# Antibody changes at the surface of a molybdopterin synthase sulfur carrier

The target is a bacterial molybdopterin synthase sulfur carrier subunit: MSVHVKYFASLRETIGRSSDEISITGPATVEQIWQQTTSGMQRPERVLVAINQEYADFAQVVNDGDEVAFFPPVTGG

The starting binder is an antibody Fv: VH: EVQLQQSGPELVKPGASVKISCKTSGYTSKYYVAYWVKQSLGKSLEWIGGNNPVVRKTTYKQFFKGKATLTVDKSSSTAYMELRSLTSEDSAVYYCARLDMGDDYDEEFWGQGTSVTVSS VL: DIVMTQSQKFMSTSVGDRVSVTCKSSQNVEFLVAWYQQKPGQSPKALIYSASKRYSGVPDHFTGSGSGTDFTLTISNVQSADLAEYFCQQSYSEVLTFGGGTKLEIK

Computed backbone of the complex, before any changes:
């Protein structure tokens, strides 16, 4: 299974890259995706998530071919 | 090129409401935030609130809760701000702004401003 | 709300000079500061994001620096077209706030 991960805005600078492609062997939550792609980096509390351009949370399950987007608080900047 | 076109100037009486539009044209990012700013004559910029349609979140500065209502019509690429119960303190130029969050870099665009004058 | 303070309301300079506009936040905002330029009669234009990153099309004589609570916009080799008011803005909080502005006059 393949998941495309994107980091937007200031997260791009915090993470040090704009995207990741990852392989998962079974169902994974957004939280598990975060832990795998960031090598366990402590998640900023206010990171927001979308799956395939729709609002999501860290407990949601990610499927094959999904785009997972992470962004900082999004009320400006 | 991306452009934000705001609706024209408003001259209104105290107690009335106005609804300002902000239409985006040109190629834009799938991920963005639209926000609104007030600038009274000779004063600084005051953030009113913002709307992120992807995560369906609208946030207001506390002072503007009850004064302003922010909405987005995705089908027409138009953001709206309604100001209610107008007083002379609401006379200002109002700007819409759009932060496009791209894959590798961000872009920010501003409308031309909408003057609102509240007078008897 | 996080207060952004620009202690200098007015600055006067000459073409070719270097000027620094400062901004202090009332609390740690990490690097989440932007700078805006507003020329007379115009809407604001975004110059800098994330304290030091220039937006596309912004001349390289605008340089942003700082982190935490102290931030600086430096304008090197000032041009006559740099006549404007400059605002800092934090995006660390969900509620954004702007500095009071610094008006740059060019002699």
């Amino acid at each position: 299974m393949s998941v495309h991960v994107k980091y937007f805005a200031s997260l791009r600078e915090t993470i040090g890259r704009s995207s990741d492609e990852i392989s998962i062997t079974g169902p994974a939550t957004v939280e598990q995706i975060w832990q795998q792609t960031t090598s366990g980096m402590q998640r900023p509390e206010r990171v927001l998530v979308a799956i395939n351009q729709e609002y999501a949370d860290f407990a949601q399950v990610v499927n094959d071919g999904d785009e997972v987007a992470f962004f900082p608080p999004v009320t400006g900047g | 090129e991306v452009q934000l076109q705001q609706s024209g100037p408003e001259l209104v009486k105290p107690g009335a409401s106005v609804k300002i539009s902000c239409k985006t044209s040109g190629y834009t990012s799938k991920y963005y935030v639209a926000y609104w700013v007030k600038q009274s004559l000779g004063k600084s910029l005051e953030w009113i609130g913002g709307n992120n349609p992807v995560v369906r979140k609208t946030t207001y500065k506390q002072f503007f809760k009850g004064k302003a209502t922010l909405t987005v019509d995705k089908s027409s690429s138009t953001a709206y701000m309604e100001l209610r119960s107008l007083t002379s303190e609401d006379s200002a130029v109002y700007y819409c702004a759009r932060l496009d969050m791209g894959d590798d870099y961000d872009e920010e665009f501003w409308g031309q401003g909408t003057s609102v004058t509240v007078s008897s | 709300d996080i207060v952004m303070t620009q202690s200098q309301k007015f600055m006067s300079t000459s073409v070719g000079d270097r000027v620094s506009v400062t901004c202090k936040s009332s609390q740690n905002v990490e690097f989440l500061v932007a700078w805006y330029q507003q020329k007379p009669g115009q809407s604001p234009k975004a110059l800098i994001y994330s304290a030091s990153k220039r937006y596309s099309g912004v001349p390289d004589h605008f340089t942003g620096s700082g982190s935490g609570t102290d931030f600086t916009l430096t304008i090197s080799n000032v041009q006559s077209a740099d006549l404007a008011e400059y605002f800092c803005q934090q995006s660390y909080s969900e509620v954004l706030t702007f500095g009071g502005g610094t008006k740059l006059e060019i002699k």

Numbering runs sequentially along each chain, not by an antibody scheme. All structures and changes in binding described here are computed predictions, not measurements.

The site centres on the target's strands, where nonpolar F8, L48, A69 and F71 lie alongside polar K6, Q53 and E67. It extends to a helix bearing S10, R12 and E13, and to the tail from P72 to G77.

Initially, VH Y31, V55 and M101 cover the nonpolar residues, and VH V54 hydrogen-bonds to target Y55, backbone to backbone. VH D103 and D106 form salt bridges with target K6 and R12, respectively.

## Design 1: VL E94D

VL E94D leaves predicted affinity about the same, so the starting design stays. The CDR-L3 glutamate rests against target R46, whereas the shorter aspartate only grazes target P73 and V74. VH T59 also loses touch with target T75. Neither lost contact seems essential.

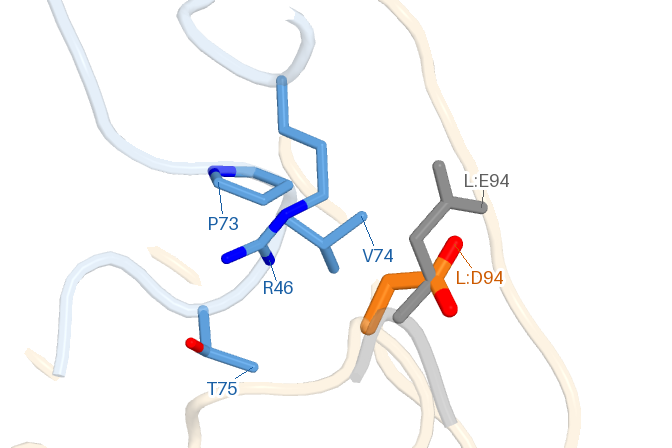
VL E94D is shown with the old side chain gray, the new one orange, and target R46, P73, V74 and T75 blue. These views use one predicted model apiece and draw its polar contacts as dashes; the text counts only contacts that most of the models share.

## Design 2: VH Y31K/Y35W

With VH Y31K/Y35W, the antibody is far less likely to bind, by the model, and both changes are dropped. VH Y31 normally lies against target F8, Q53, A69 and F71 and hydrogen-bonds to E67, while VH Y35 meets target G76. The new complex cannot be modelled reliably. Lysine may be a poor substitute for the ring, or tryptophan may crowd the tail.

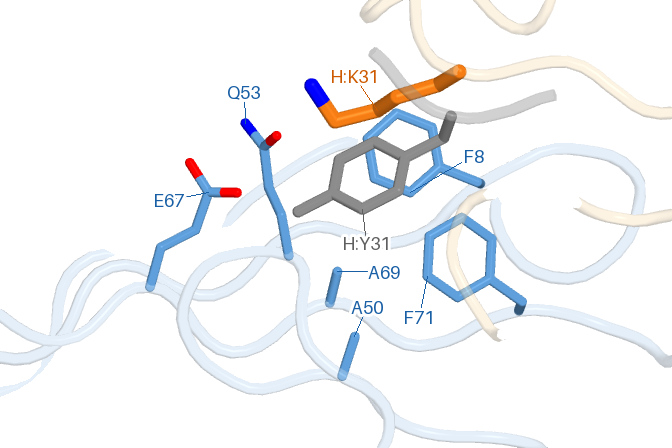
VH Y31K is shown with target F8, Q53, E67, A69 and F71.

## Design 3: VH G102L/D104E

VH G102L/D104E is predicted to bind more tightly and becomes the best design so far. The contacts do not explain why: before and after, the backbone of VH 102 hydrogen-bonds to target R12, and VH 104 to target S18. Replacing glycine may stiffen CDR-H3, or the longer glutamate may reach more comfortably, but neither change can be credited separately.

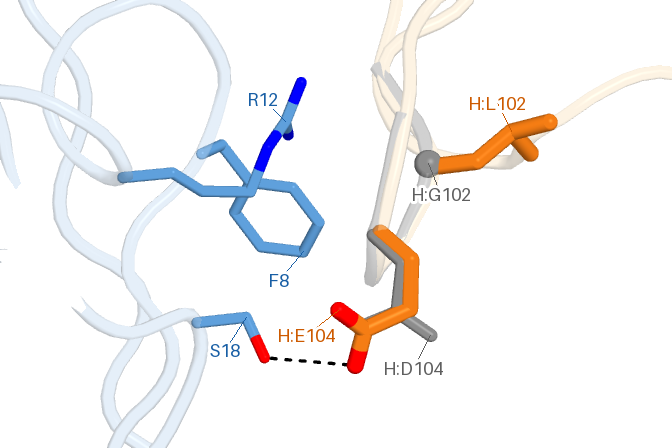
VH G102L/D104E appears with target F8, R12 and S18.

## Design 4: VH R56K/M101L

The predicted effect of VH R56K/M101L is strongly negative, and the pair is discarded. In the best design so far, VH R56 leans on target Y55, and VH M101 on target F8, A9 and F71. No dependable arrangement emerges afterwards. Both changes look conservative, yet lysine lacks arginine's flat guanidinium group, and leucine branches where methionine is slender. Either difference could matter.

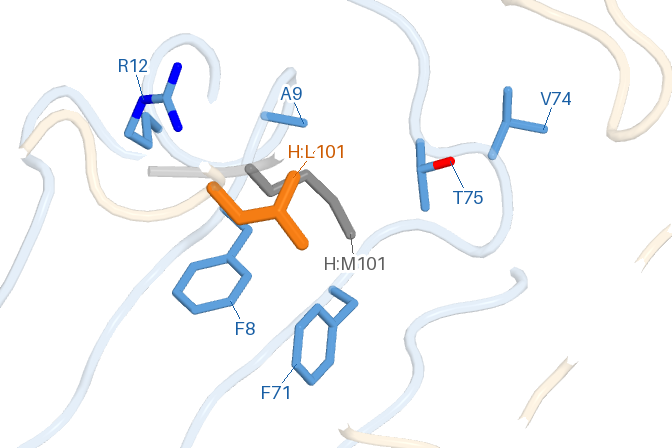
VH M101L is drawn with target residues including F8, A9 and F71.

## Design 5: VL F31L

VL F31L makes little difference to predicted binding and is not kept. The CDR-L1 phenylalanine touches S10 and E13 on the target's helix, while leucine finds no lasting partner. Elsewhere, VH D103 gains packing against target K6. The ring's contact with the helix appears dispensable.

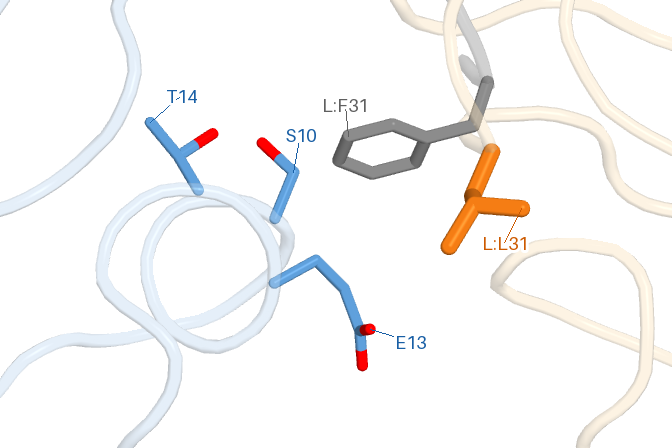
VL F31L is shown with target S10, E13 and T14.

## Design 6: VL Y92R

Predicted affinity holds about level with VL Y92R, so tyrosine stays. Neither side chain at this CDR-L3 position consistently meets the target. VH K57 now comes near target R46, bringing positive charges together, though with no evident net cost.

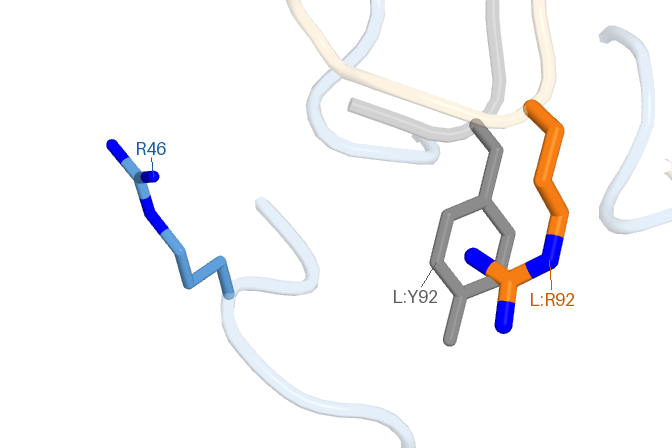
VL Y92R appears with target R46.

## Design 7: VH K57Y

Predicted affinity is higher with VH K57Y, which joins VH G102L/D104E in the best design so far. The CDR-H2 lysine contacts target L48, and tyrosine reaches both L48 and P73. A broad ring plausibly suits these nonpolar side chains, and removing a positive charge near target R46 may also help. The gain comes even though VH V33 parts from target V74, and VH T59 from target T75.

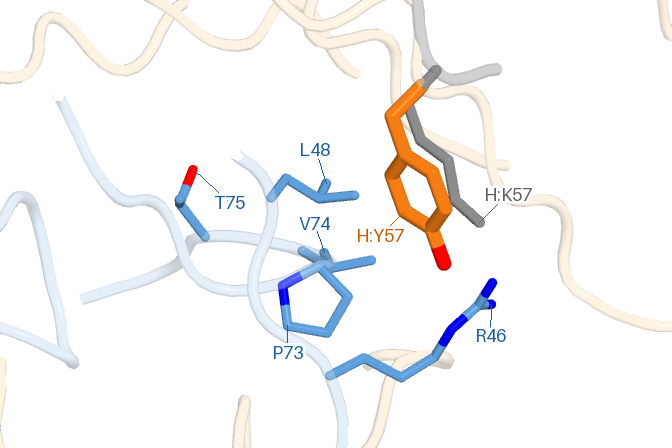
VH K57Y is drawn with target R46, L48 and P73 to T75.

## Design 8: VL F31V

VL F31V is predicted to bind about as tightly as the best design so far and is set aside. Valine gives up phenylalanine's contact with target E13. Meanwhile, VL L32 settles against target S10, and VL S50 hydrogen-bonds to target E13, so neighbours may compensate for the missing ring.

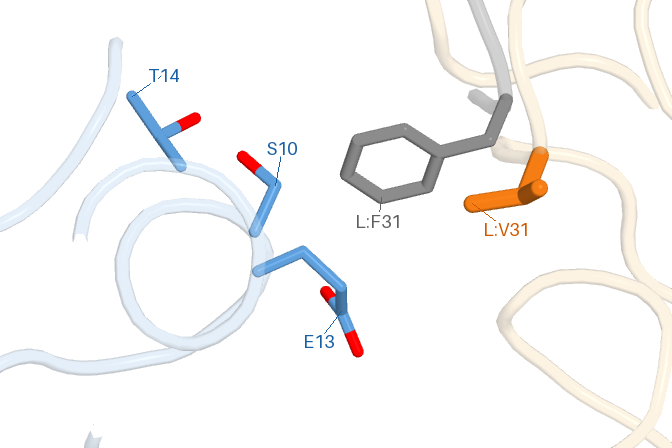
VL F31V is shown with target S10, E13 and T14.

## Design 9: VH Y31H/M101V

VH Y31H/M101V is predicted to bind far more weakly, and neither change is retained. Both original residues cover target F8 and F71, with VH M101 also reaching target A9 and T75. The altered antibody has no trustworthy placement. Smaller side chains may leave this patch poorly covered, which fits designs 2 and 4, although neither position is changed alone.

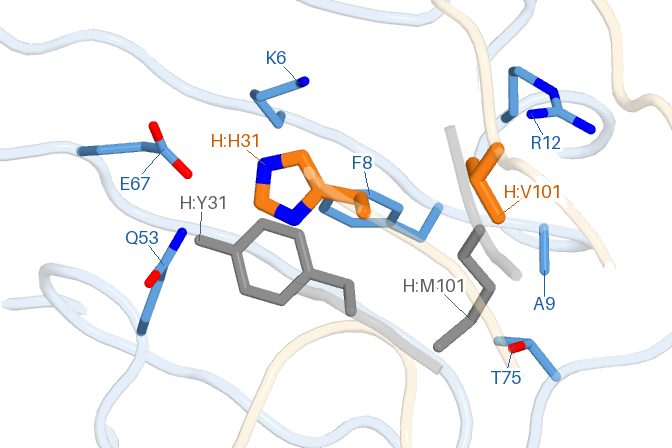
VH Y31H/M101V appears with target residues including F8, A9, Q53 and E67.

## Design 10: VH Y57R

VH Y57R lowers predicted affinity, so tyrosine remains. Arginine only brushes target L48 and P73, where the ring sits firmly. Along the tail, VH Y35 gains target G77 and VH T59 gains target T75, while VH L99 loses target G76. As with lysine, a flexible, positively charged side chain seems less suited to this nonpolar spot near target R46.

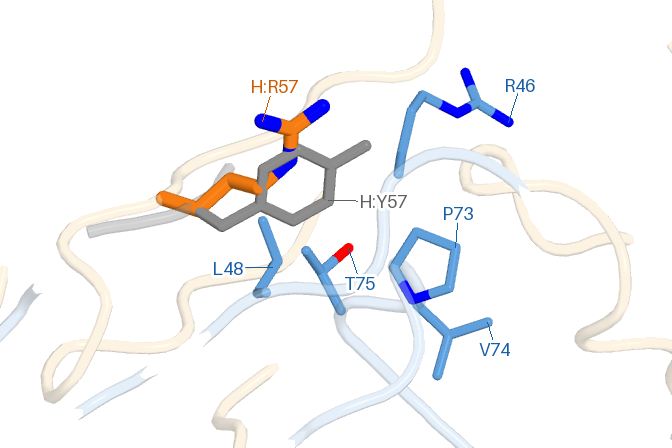
VH Y57R is drawn with target R46, L48 and P73 to T75.

## Design 11: VL L32S

The predicted effect of VL L32S is neutral, and it is not carried forward. Leucine only skims target S10, and serine makes no persistent contact. VH Y35 and Y57 pick up target G77 and T75, respectively, while contacts lapse between VH L99 and target G76, VH M101 and target A9, and VL F31 and target E13. Such reshuffling need not alter predicted affinity.

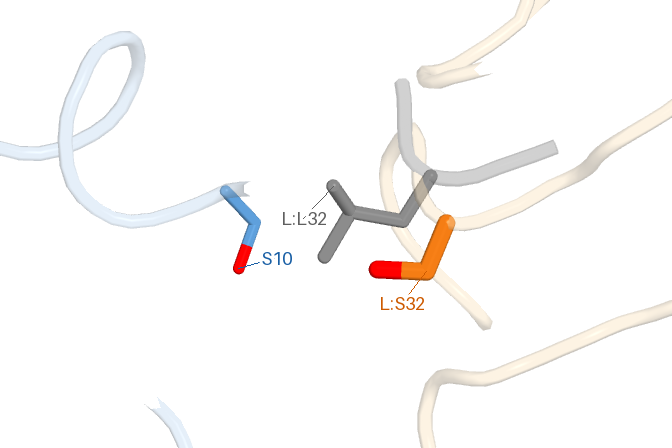
VL L32S is shown with target S10.

## Design 12: VL F31L

VL F31L, now in the presence of VH Y57, again leaves predicted binding essentially unchanged and is not adopted. Leucine loses the ring's contact with target E13, and VH L99 separates from target G76. Together with designs 5 and 8, this suggests that VL 31 need not be aromatic.

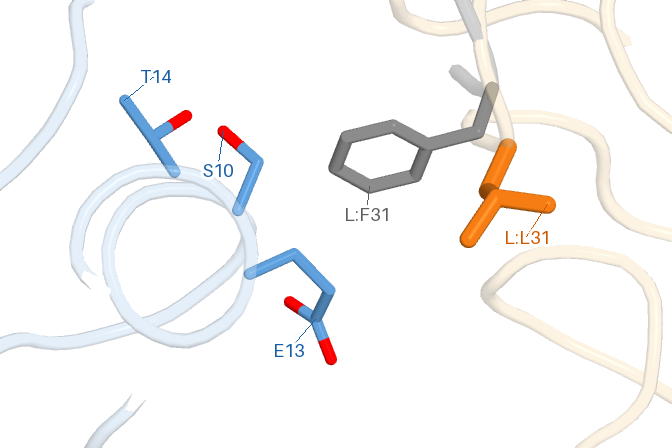
VL F31L appears with target S10, E13 and T14.

## Design 13: VL L96W

VL L96W makes the antibody less likely to bind, by the model, so leucine is kept. Here the CDR-L3 leucine touches target V74, while tryptophan spreads across V74, T75 and G76. The broader contact does not explain the loss. Perhaps the bulky ring strains the tail or nearby antibody loops.

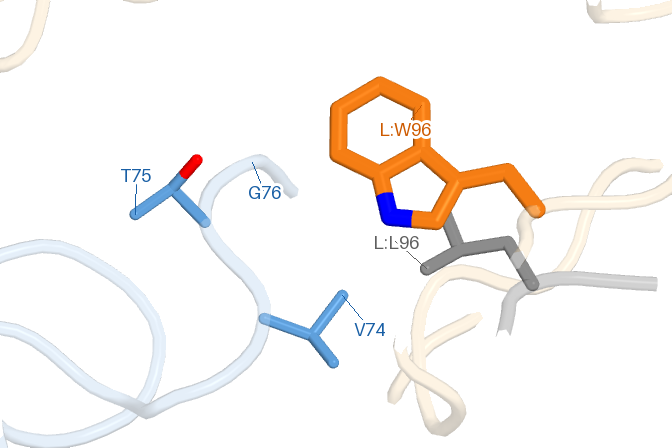
VL L96W is drawn with target V74, T75 and G76.

## Design 14: VH N52L

VH N52L has a positive predicted effect and is added to the best design so far. The CDR-H2 asparagine scarcely reaches target F71, whereas leucine nestles against it. A nonpolar side chain of similar size is probably a better partner for that ring. At the tail, VH V33 regains target V74, VH Y35 gains target G77, and framework residue VH W47 hydrogen-bonds to the backbone of target T75, although VH L99 loses target G76.

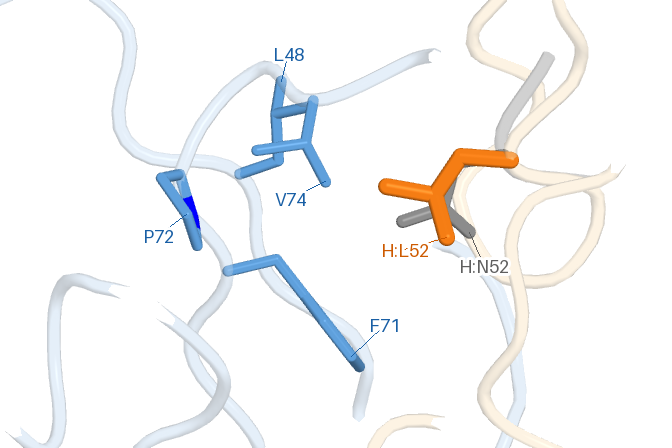
VH N52L is shown with target L48, F71, P72 and V74.

## Design 15: VH G50Y/Y57H

Predicted affinity is much lower with VH G50Y/Y57H, and the pair is rejected. VH G50 has only glancing contact with target T75; its replacement contacts target V74 and hydrogen-bonds to the backbone of P73. However, histidine at VH 57 keeps target L48 but loses P73 and T75. VH V33 also loses target V74, and VH W47 loses its packing and hydrogen bond with target T75. Added bulk may displace the tail, the smaller ring may cover too little, or both.

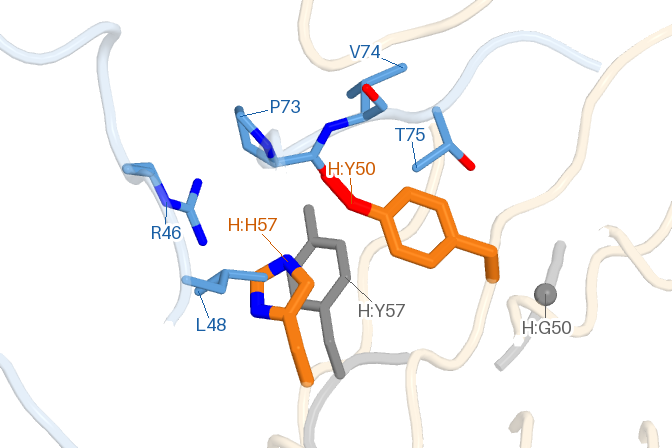
VH G50Y/Y57H appears with target R46, L48 and P73 to T75.

## The resulting design: VH N52L/K57Y/G102L/D104E

The best design overall combines designs 3, 7 and 14, leaving VL unchanged. It is predicted to bind far more tightly than the start, with moderate confidence in the modelled interface.

Its sequence is: VH: EVQLQQSGPELVKPGASVKISCKTSGYTSKYYVAYWVKQSLGKSLEWIGGNLPVVRYTTYKQFFKGKATLTVDKSSSTAYMELRSLTSEDSAVYYCARLDMLDEYDEEFWGQGTSVTVSS VL: DIVMTQSQKFMSTSVGDRVSVTCKSSQNVEFLVAWYQQKPGQSPKALIYSASKRYSGVPDHFTGSGSGTDFTLTISNVQSADLAEYFCQQSYSEVLTFGGGTKLEIK

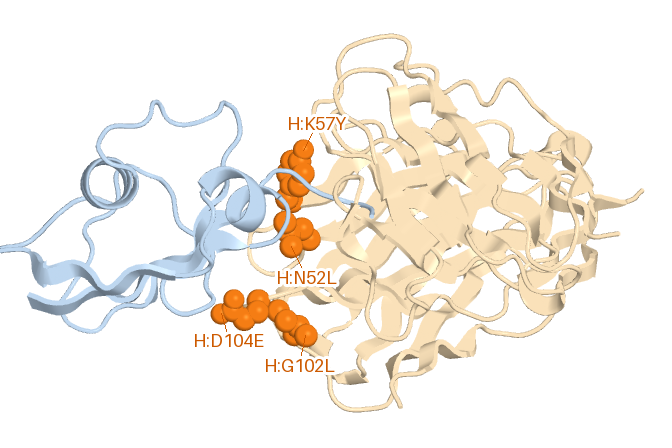
The whole complex shows the target in pale blue, the binder in pale orange, and the VH N52L/K57Y/G102L/D104E side chains as orange spheres.

## What this target wants from a binder

The predictions favor well-fitted nonpolar coverage of the target's strands, mainly from VH. Tyrosine at VH 31 and methionine at VH 101 cover target F8 and F71 and are best preserved, though that evidence comes from paired changes. Single changes support leucine at VH 52 against target F71, and tyrosine at VH 57 across target L48 and P73.

Around this core, the favored design keeps acidic VH D103 and D106 opposite target K6 and R12, and the backbone hydrogen bond from VH V54 to target Y55, none of them tested directly. VH L102 and E104 are supported as a pair. VL 31, 32, 92 and 94 tolerate the changes tried without benefit.

The predictions argue against positive charge at VH 57, tryptophan at VL 96 and, less certainly, large rings replacing VH Y35 or G50 beside the target's tail. They favor side chains that fit the surface over those that simply add bulk.